The starting design is a 73-residue minibinder that lays its second helix against a largely helical face of the bacterial ribonuclease VapC, with support from its third helix.

Target sequence: MRAVLDVNVLVSALLSRGGTPAQIVSSWLTGEFELVVSEALIAELERALEYPKVRTRIPAEDAAAYVELLREGAVAAADPPMPPRRSPDPGDDYLLALAEAQKAVLVTGDQHLLELVARFPIRTPRAFLEGLQGPSAE

Starting binder sequence: SNPLAKKVLKEMDKLKKEVQADPGGYLKELLVKDHMNRVRQVARDPNLSEAEKDAKILEIKKQLMEKVEKLSQ

The predicted pose of the binder on its target:
Amino acid sequence: MRAVLDVNVLVSALLSRGGTPAQIVSSWLTGEFELVVSEALIAELERALEYPKVRTRIPAEDAAAYVELLREGAVAAADPPMPPRRSPDPGDDYLLALAEAQKAVLVTGDQHLLELVARFPIRTPRAFLEGLQGPSAE
Amino acid sequence: SNPLAKKVLKEMDKLKKEVQADPGGYLKELLVKDHMNRVRQVARDPNLSEAEKDAKILEIKKQLMEKVEKLSQ
Repeated sequence: MRAVLDVNVLVSALLSRGGTPAQIVSSWLTGEFELVVSEALIAELERALEYPKVRTRIPAEDAAAYVELLREGAVAAADPPMPPRRSPDPGDDYLLALAEAQKAVLVTGDQHLLELVARFPIRTPRAFLEGLQGPSAE
Repeated sequence: SNPLAKKVLKEMDKLKKEVQADPGGYLKELLVKDHMNRVRQVARDPNLSEAEKDAKILEIKKQLMEKVEKLSQ
């Protein structure tokens, strides 16, 4: 199974060790699914990790090591050119295009993206994590 | 399975527990989890000889220890 995690999920994993995003990143690191990243996703993540409110909680060295972990451990994929305008936040259109091109589930807490589930395989972080923890694994 | 992999995974699990107790150790914990998974993948790879597995597992351990040390400075 392949998944794309939106940037807020990736940042939240560092901000709260016990939260659902942290458990998803841990599941990736234990081989439960393939994480897909792209240049656009990594660039947005780097920008988000530099926000003052994030920087006060995540040192620059930790942010850099996290990005390196993602670059080395995740599946790197090309961003589709000129993604269609589907999201109320145009900064999210590339996520839909990437997930579609890679046949990946998009994992997001953004309600505007979740309203697109009829066209795209989109899951909340909780629903995605529960799907990984199916009866055959336990 | 590969005996070196079992030994190295036990050492990495111990390190994981030590860094879990450290308030500033979350990134180190993620690195340990990642490298443990890499060891498991190497150990299970049917295309590698036992000698190739051993060499790769030792390199994974070395890389982990270097990264953890760098974050500890």

On binder helix 2, Leu27 rests against target Asp62, Ala65 and Tyr66, while binder Leu30, Asp34 and Asn37 together cover target Leu29, Thr30, Tyr66 and Leu69. Binder Tyr26 lies against target Leu14 and Arg17, and binder Lys33 hydrogen-bonds to target Ser26. Binder Arg38 and Lys67 form salt bridges with target Glu72, and binder Leu71 meets target Ala65.

All structures and outcomes here come from computation, not experiment. Each design makes substitutions in the binder and is compared with the baseline, the best design so far.

## Design 1

Q: Do Pro23 to Gln and Gly25 to Asp raise, lower or preserve predicted binding?

A: They lower it. Both original residues sit in the loop before helix 2 and only graze target Arg17. The variant cannot be placed reliably on the target. Proline and glycine may help shape this loop, but their effects are not separated here.

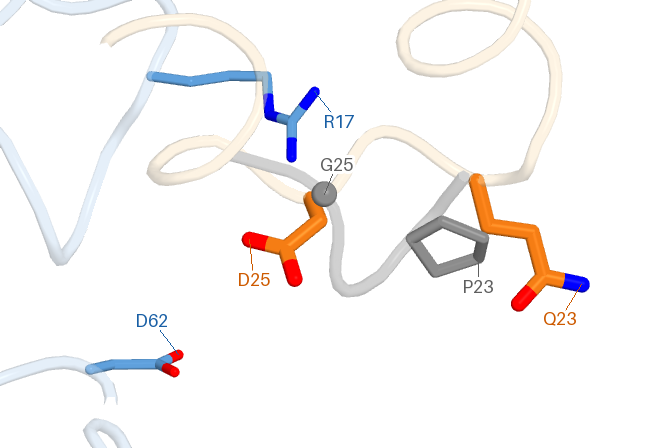
Pro23 to Gln and Gly25 to Asp, with old side chains gray, new ones orange, and target Arg17 and Asp62 blue. These views use one predicted model apiece and draw its polar contacts as dashes; the text follows the consensus of the predictions, so the two can differ.

## Design 2

Q: Say we change Tyr26 to Asp and Asp34 to Trp. Gain, loss or no real change?

A: A predicted loss. Tyr26 hydrogen-bonds to the backbone of target Ala13 and covers target Leu14 and Arg17, while binder Asp34 touches target Leu29 and Leu69. No dependable pose emerges. A short, charged aspartate may cover target Leu14 poorly, though either substitution could be responsible.

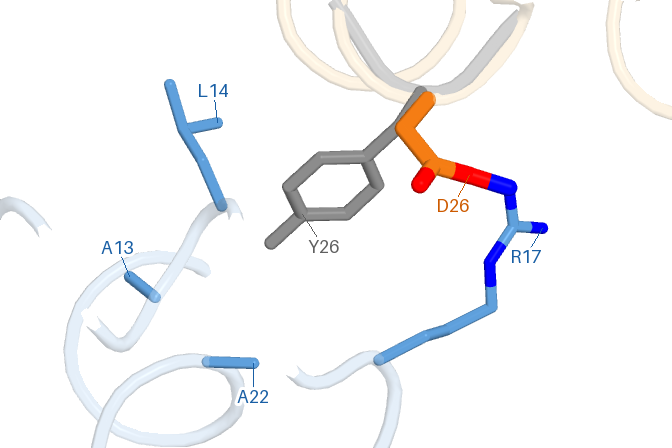
Tyr26 to Asp beside target Ala13, Leu14, Arg17 and Ala22.

## Design 3

Q: Would Leu30 to Ile improve, impair or maintain modelled binding?

A: It likely impairs it. Leu30, on helix 2, nestles against target Leu29 and Tyr66, and the variant's placement is uncertain. Isoleucine is also hydrophobic but branches next to the backbone, which may fit this spot less well.

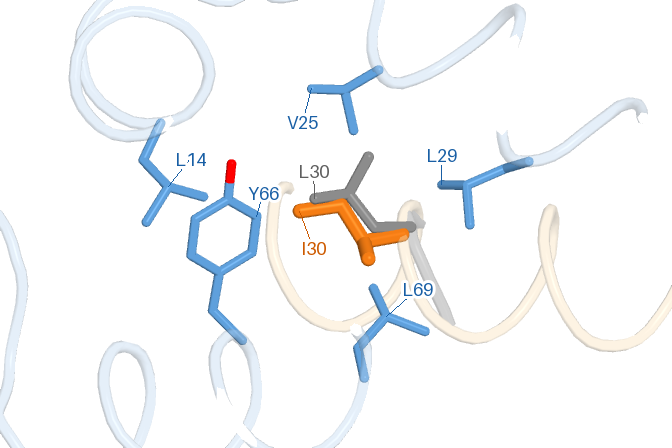
Leu30 to Ile, laid onto the baseline pose, among target Leu14, Val25, Leu29, Tyr66 and Leu69.

## Design 4

Q: Is the Glu29 to Leu variant predicted to be a weaker or stronger partner?

A: Much weaker, the prediction suggests. Binder Glu29, on helix 2, only brushes target Arg17, and the variant has no trustworthy pose. Losing a negative charge near arginine may matter, but so light a contact does not explain so large a drop.

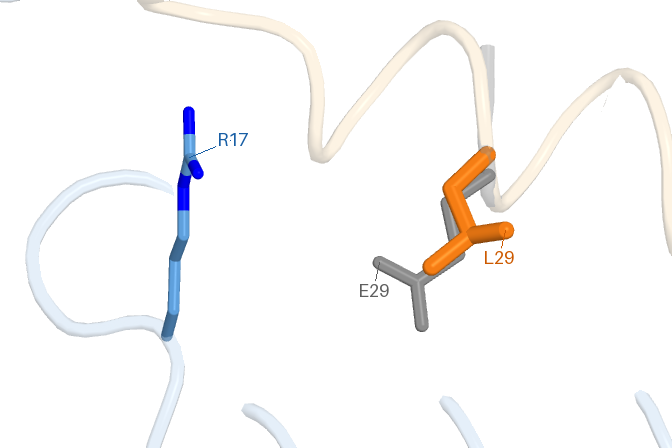
Glu29 to Leu near target Arg17.

## Design 5

Q: Do Pro23 to Met and Leu30 to Ile raise, lower or preserve computed binding?

A: They lower it sharply. Pro23 skims target Arg17, and binder Leu30 meets target Leu29 and Tyr66; their replacements cannot be located with confidence. Ile30 alone costs less, which suggests that the loop substitution adds to the harm.

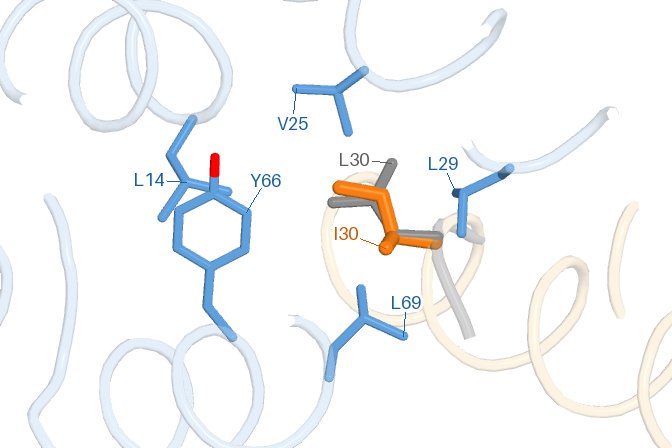
Leu30 to Ile with target Leu14, Val25, Leu29, Tyr66 and Leu69.

## Design 6

Q: Suppose we introduce Leu27 to Phe and Leu30 to Glu. Gain, loss or no real change?

A: A large predicted loss. Both leucines lean on target Tyr66, and no clear binding arrangement is found without them. A rigid ring may crowd position 27, or a carboxylate may suit the nonpolar surroundings of position 30 poorly.

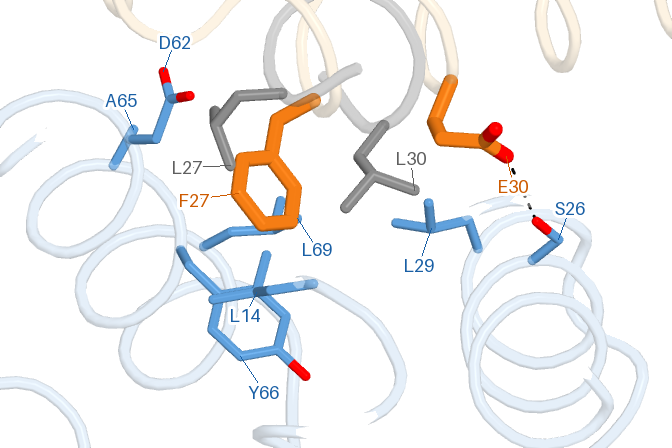
Leu27 to Phe and Leu30 to Glu facing target Leu29, Asp62, Ala65 and Tyr66.

## Design 7

Q: Would Leu30 to Ile with Arg38 to His improve, impair or maintain predicted binding?

A: The pair likely impairs it severely. Besides altering the side chain against target Leu29 and Tyr66, it removes the arginine that pairs with target Glu72. The new pose is unreliable, but the drop exceeds that of Ile30 alone, so the shorter, mostly neutral histidine probably contributes.

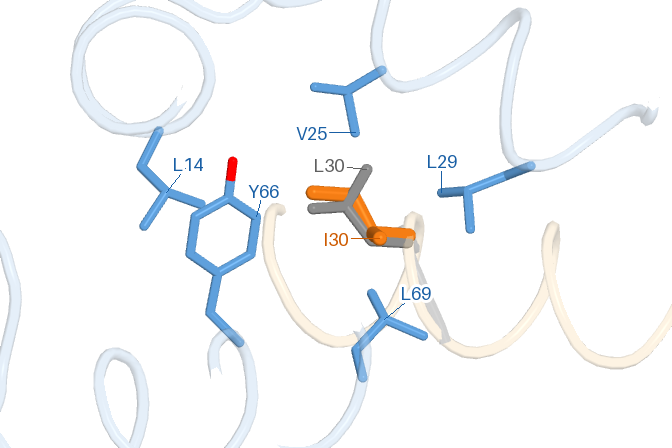
Leu30 to Ile, overlaid on the baseline pose, near target Val25, Leu29, Tyr66 and Leu69.

## Design 8

Q: Does Leu27 to Met make a weaker or stronger partner in the model?

A: A much stronger one, by prediction. Met27 keeps leucine's contacts with target Asp62, Ala65 and Tyr66 and also reaches target Leu69. Its longer, flexible chain plausibly follows this surface more closely. This design becomes the baseline.

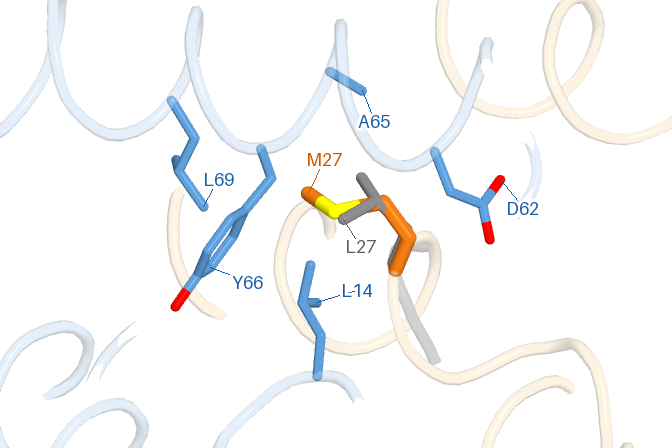
Leu27 to Met against target Leu14, Asp62, Ala65, Tyr66 and Leu69.

## Design 9

Q: Do Tyr26 to Leu and Lys33 to Leu raise, lower or preserve expected binding?

A: They raise it. Leu26 covers target Leu14 and Arg17, as tyrosine does in the baseline. Binder Leu33 trades lysine's hydrogen bond to target Ser26 for packing and stays against target Leu29. Binder Gln20 also gains a backbone hydrogen bond to target Arg17. Better nonpolar fit may explain the gain, though neither substitution can be credited alone. Both carry forward.

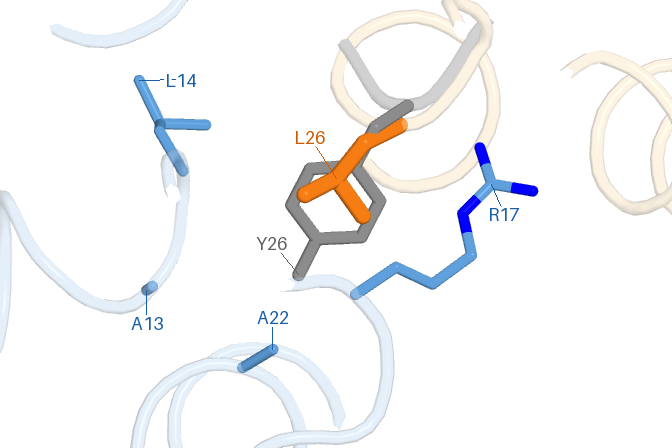
Tyr26 to Leu beside target Ala13, Leu14, Arg17 and Ala22.

## Design 10

Q: Say we build in Val19 to Glu and Leu26 to Lys. Gain, loss or no real change?

A: A large computed loss. Glu19, on helix 1, still makes a backbone hydrogen bond with target Arg17. Binder Lys26 keeps leucine's neighbours and bonds to that arginine's backbone. But the pose shifts: binder Leu4 and Ala5 meet the target elsewhere, binder Asp22 and Glu29 lose their hydrogen bond and salt bridge to target Arg17, and binder Leu71 leaves target Glu61. The new contacts apparently fail to compensate.

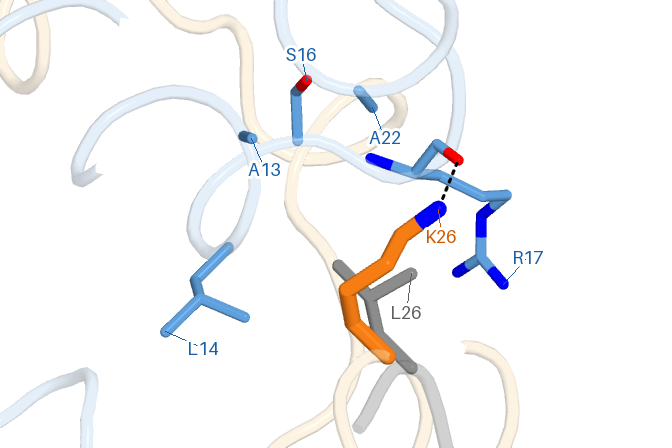
Leu26 to Lys near target Ala13, Leu14, Ser16 and Arg17.

## Design 11

Q: Would Leu33 to Met with Asp34 to Leu improve, impair or maintain modelled binding?

A: They likely impair it. Met33 stays against target Ser26 and Leu29, while binder Leu34 keeps target Leu29 but loses target Leu69. Binder Leu31 picks up that contact, and binder Asn37 parts from target Thr30. Added hydrophobicity alone seems insufficient here.

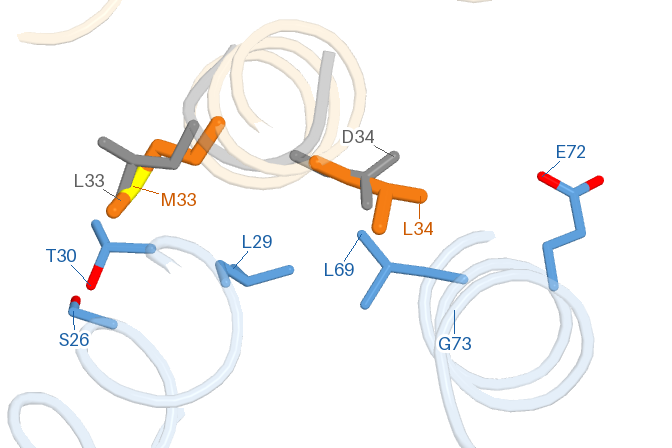
Leu33 to Met and Asp34 to Leu with target Ser26, Leu29, Thr30 and Leu69.

## Design 12

Q: With Glu29 to Gln and Leu30 to Thr, is the binder a weaker or stronger predicted partner?

A: Far weaker, it appears from the model. In the baseline, Glu29 forms a salt bridge with target Arg17, and binder Leu30 contacts target Val25, Leu29 and Tyr66. The variant finds no convincing pose. The lost charge, threonine's short branched shape, or both may be responsible.

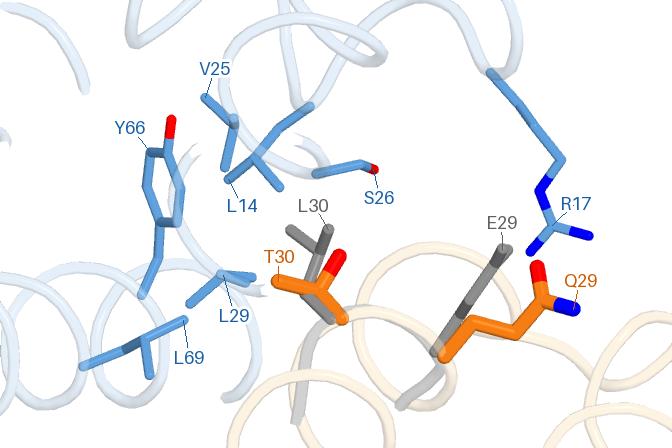
Glu29 to Gln and Leu30 to Thr, laid onto the baseline pose, with target Arg17, Val25, Leu29 and Tyr66.

## Design 13

Q: Does Asp34 to Tyr raise, lower or preserve predicted binding?

A: It raises it. Tyr34 retains aspartate's contacts with target Leu29 and Leu69 and extends to target Glu72 and Gly73. The broad ring probably covers this patch more fully than a short acid can. Tyr34 joins Leu26, Met27 and Leu33 in the baseline.

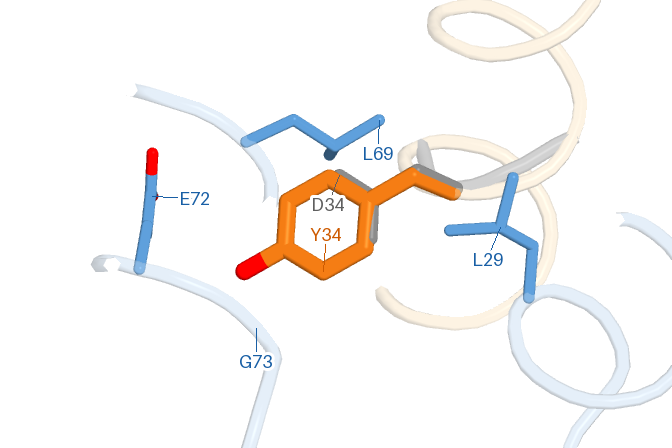
Asp34 to Tyr against target Leu29, Leu69, Glu72 and Gly73.

## Design 14

Q: Suppose we change Arg38 to Pro. Gain, loss or no real change?

A: A predicted loss. Arg38 now only grazes target Glu72, and proline makes no lasting contact. Binder Asn37 and Leu71 lose target Thr30 and Ala65, respectively. Proline lacks a backbone amide hydrogen and may distort helix 2, disturbing contacts beyond its own position.

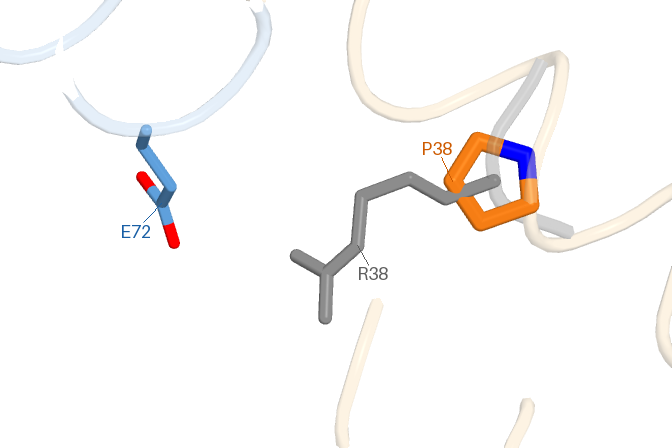
Arg38 to Pro near target Glu72.

## Design 15

Q: Would Lys67 to Arg improve, impair or maintain computed binding?

A: It likely maintains it. From helix 3, Arg67 keeps the salt bridge to target Glu72 and adds one to target Glu68. Surface ion pairs compete with water, which may be why the addition brings little. Lys67 stays.

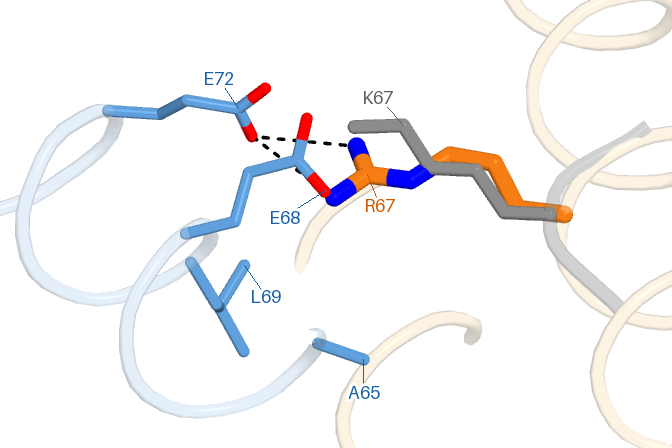
Lys67 to Arg beside target Ala65, Glu68, Leu69 and Glu72.

## Design 16

Q: Is the Pro23 to Trp variant expected to be a weaker or stronger partner?

A: Weaker, the model suggests. Proline only skims target Arg17, and tryptophan finds no stable contact. Binder Val19, Gln20 and Gly25 all lose their backbone hydrogen bonds to that arginine, so proline may serve by holding the loop in shape.

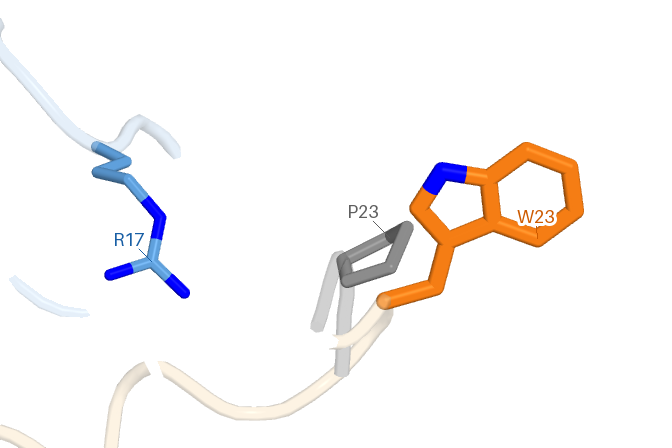
Pro23 to Trp near target Arg17.

## Design 17

Q: Does Leu30 to Lys raise, lower or preserve modelled binding?

A: It roughly preserves it. Lys30 keeps target Val25, Leu29 and Tyr66, adds target Leu14, and hydrogen-bonds to the backbone of target Ala13. Its long stem may stand in for leucine while its tip finds a polar partner. Binder Leu26 and Met27 gain target Ser16 and Leu14, respectively, but binder Val19, Gln20 and Gly25 lose their backbone bonds to target Arg17. These changes seem to cancel, and Leu30 stays.

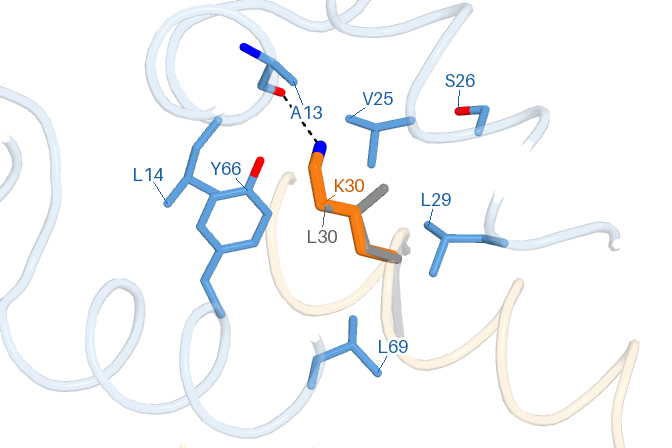
Leu30 to Lys among target Ala13, Leu14, Val25, Leu29 and Tyr66.

## Design 18

Q: Say we change Asn37 to Thr. Gain, loss or no real change?

A: No real change is predicted. Asn37 rests on target Thr30, whereas threonine hydrogen-bonds to the backbone of target Leu29. Binder Leu33 loses its contact with that leucine. The trade looks even, and Asn37 stays.

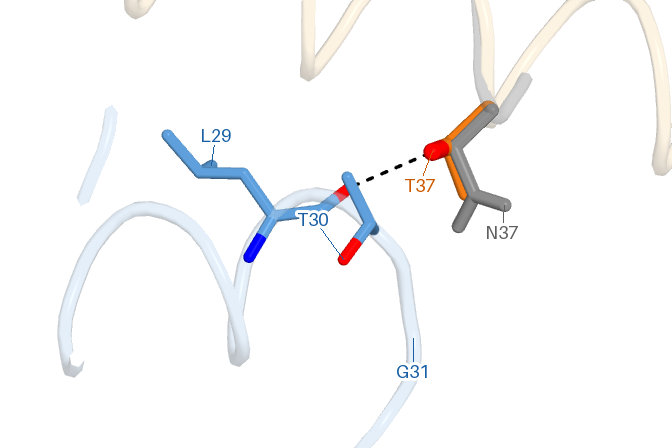
Asn37 to Thr beside target Leu29, Thr30 and Gly31.

## Design 19

Q: Would Gly25 to Arg with Leu33 to Met improve, impair or maintain predicted binding?

A: They likely impair it. Arg25 forms a salt bridge with target Asp62 in place of glycine's backbone bond to target Arg17, while binder Met33 keeps target Ser26 and Leu29. Binder Val19 and Gln20 also release target Arg17, and binder Leu71 leaves target Ala65. A disturbed loop is a plausible cause, though neither substitution is tested alone.

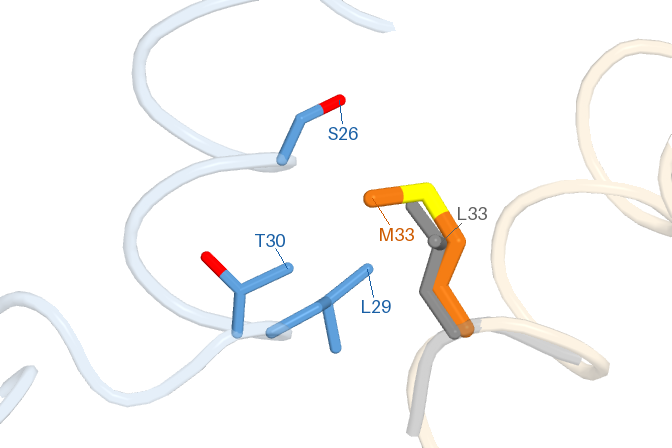
Leu33 to Met with target Ser26, Leu29 and Thr30.

## The resulting binder

The best design overall is design 13, which carries Tyr26 to Leu, Leu27 to Met, Lys33 to Leu and Asp34 to Tyr. It is predicted to bind far better than the start, with a confidently modelled interface.

Final sequence: SNPLAKKVLKEMDKLKKEVQADPGGLMKELLVLYHMNRVRQVARDPNLSEAEKDAKILEIKKQLMEKVEKLSQ

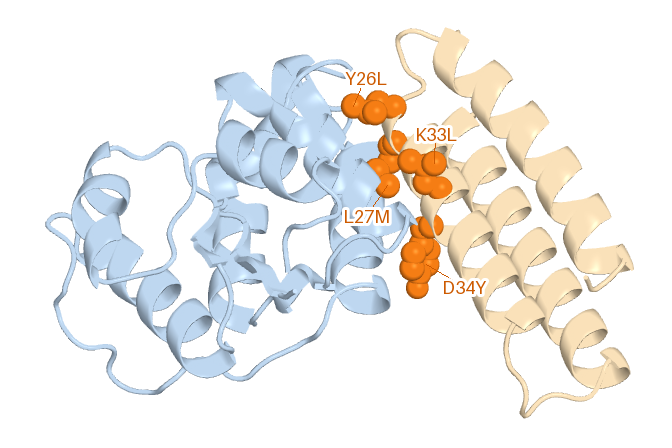
The final complex, with the target pale blue, the binder pale orange and the substituted side chains as orange spheres.

The predictions favor a largely nonpolar face on binder helix 2: flexible methionine at 27 reaching target Leu69, leucine at 30 against target Val25, Leu29 and Tyr66, and tyrosine at 34 extending to target Glu72 and Gly73. Leucines at binder positions 26 and 33 are favored as a pair. Around target Arg17, the predictions favor keeping acidic binder Glu29 and the loop with Pro23 and Gly25, where the backbone in and just before the loop supplies hydrogen bonds.

Lysine at binder position 30, threonine at 37 and arginine at 67 are tolerated without clear gain. The predictions argue against isoleucine at 30, leucine at 29, tryptophan at 23 and proline at 38, and against adding contacts at the expense of the bonds around target Arg17.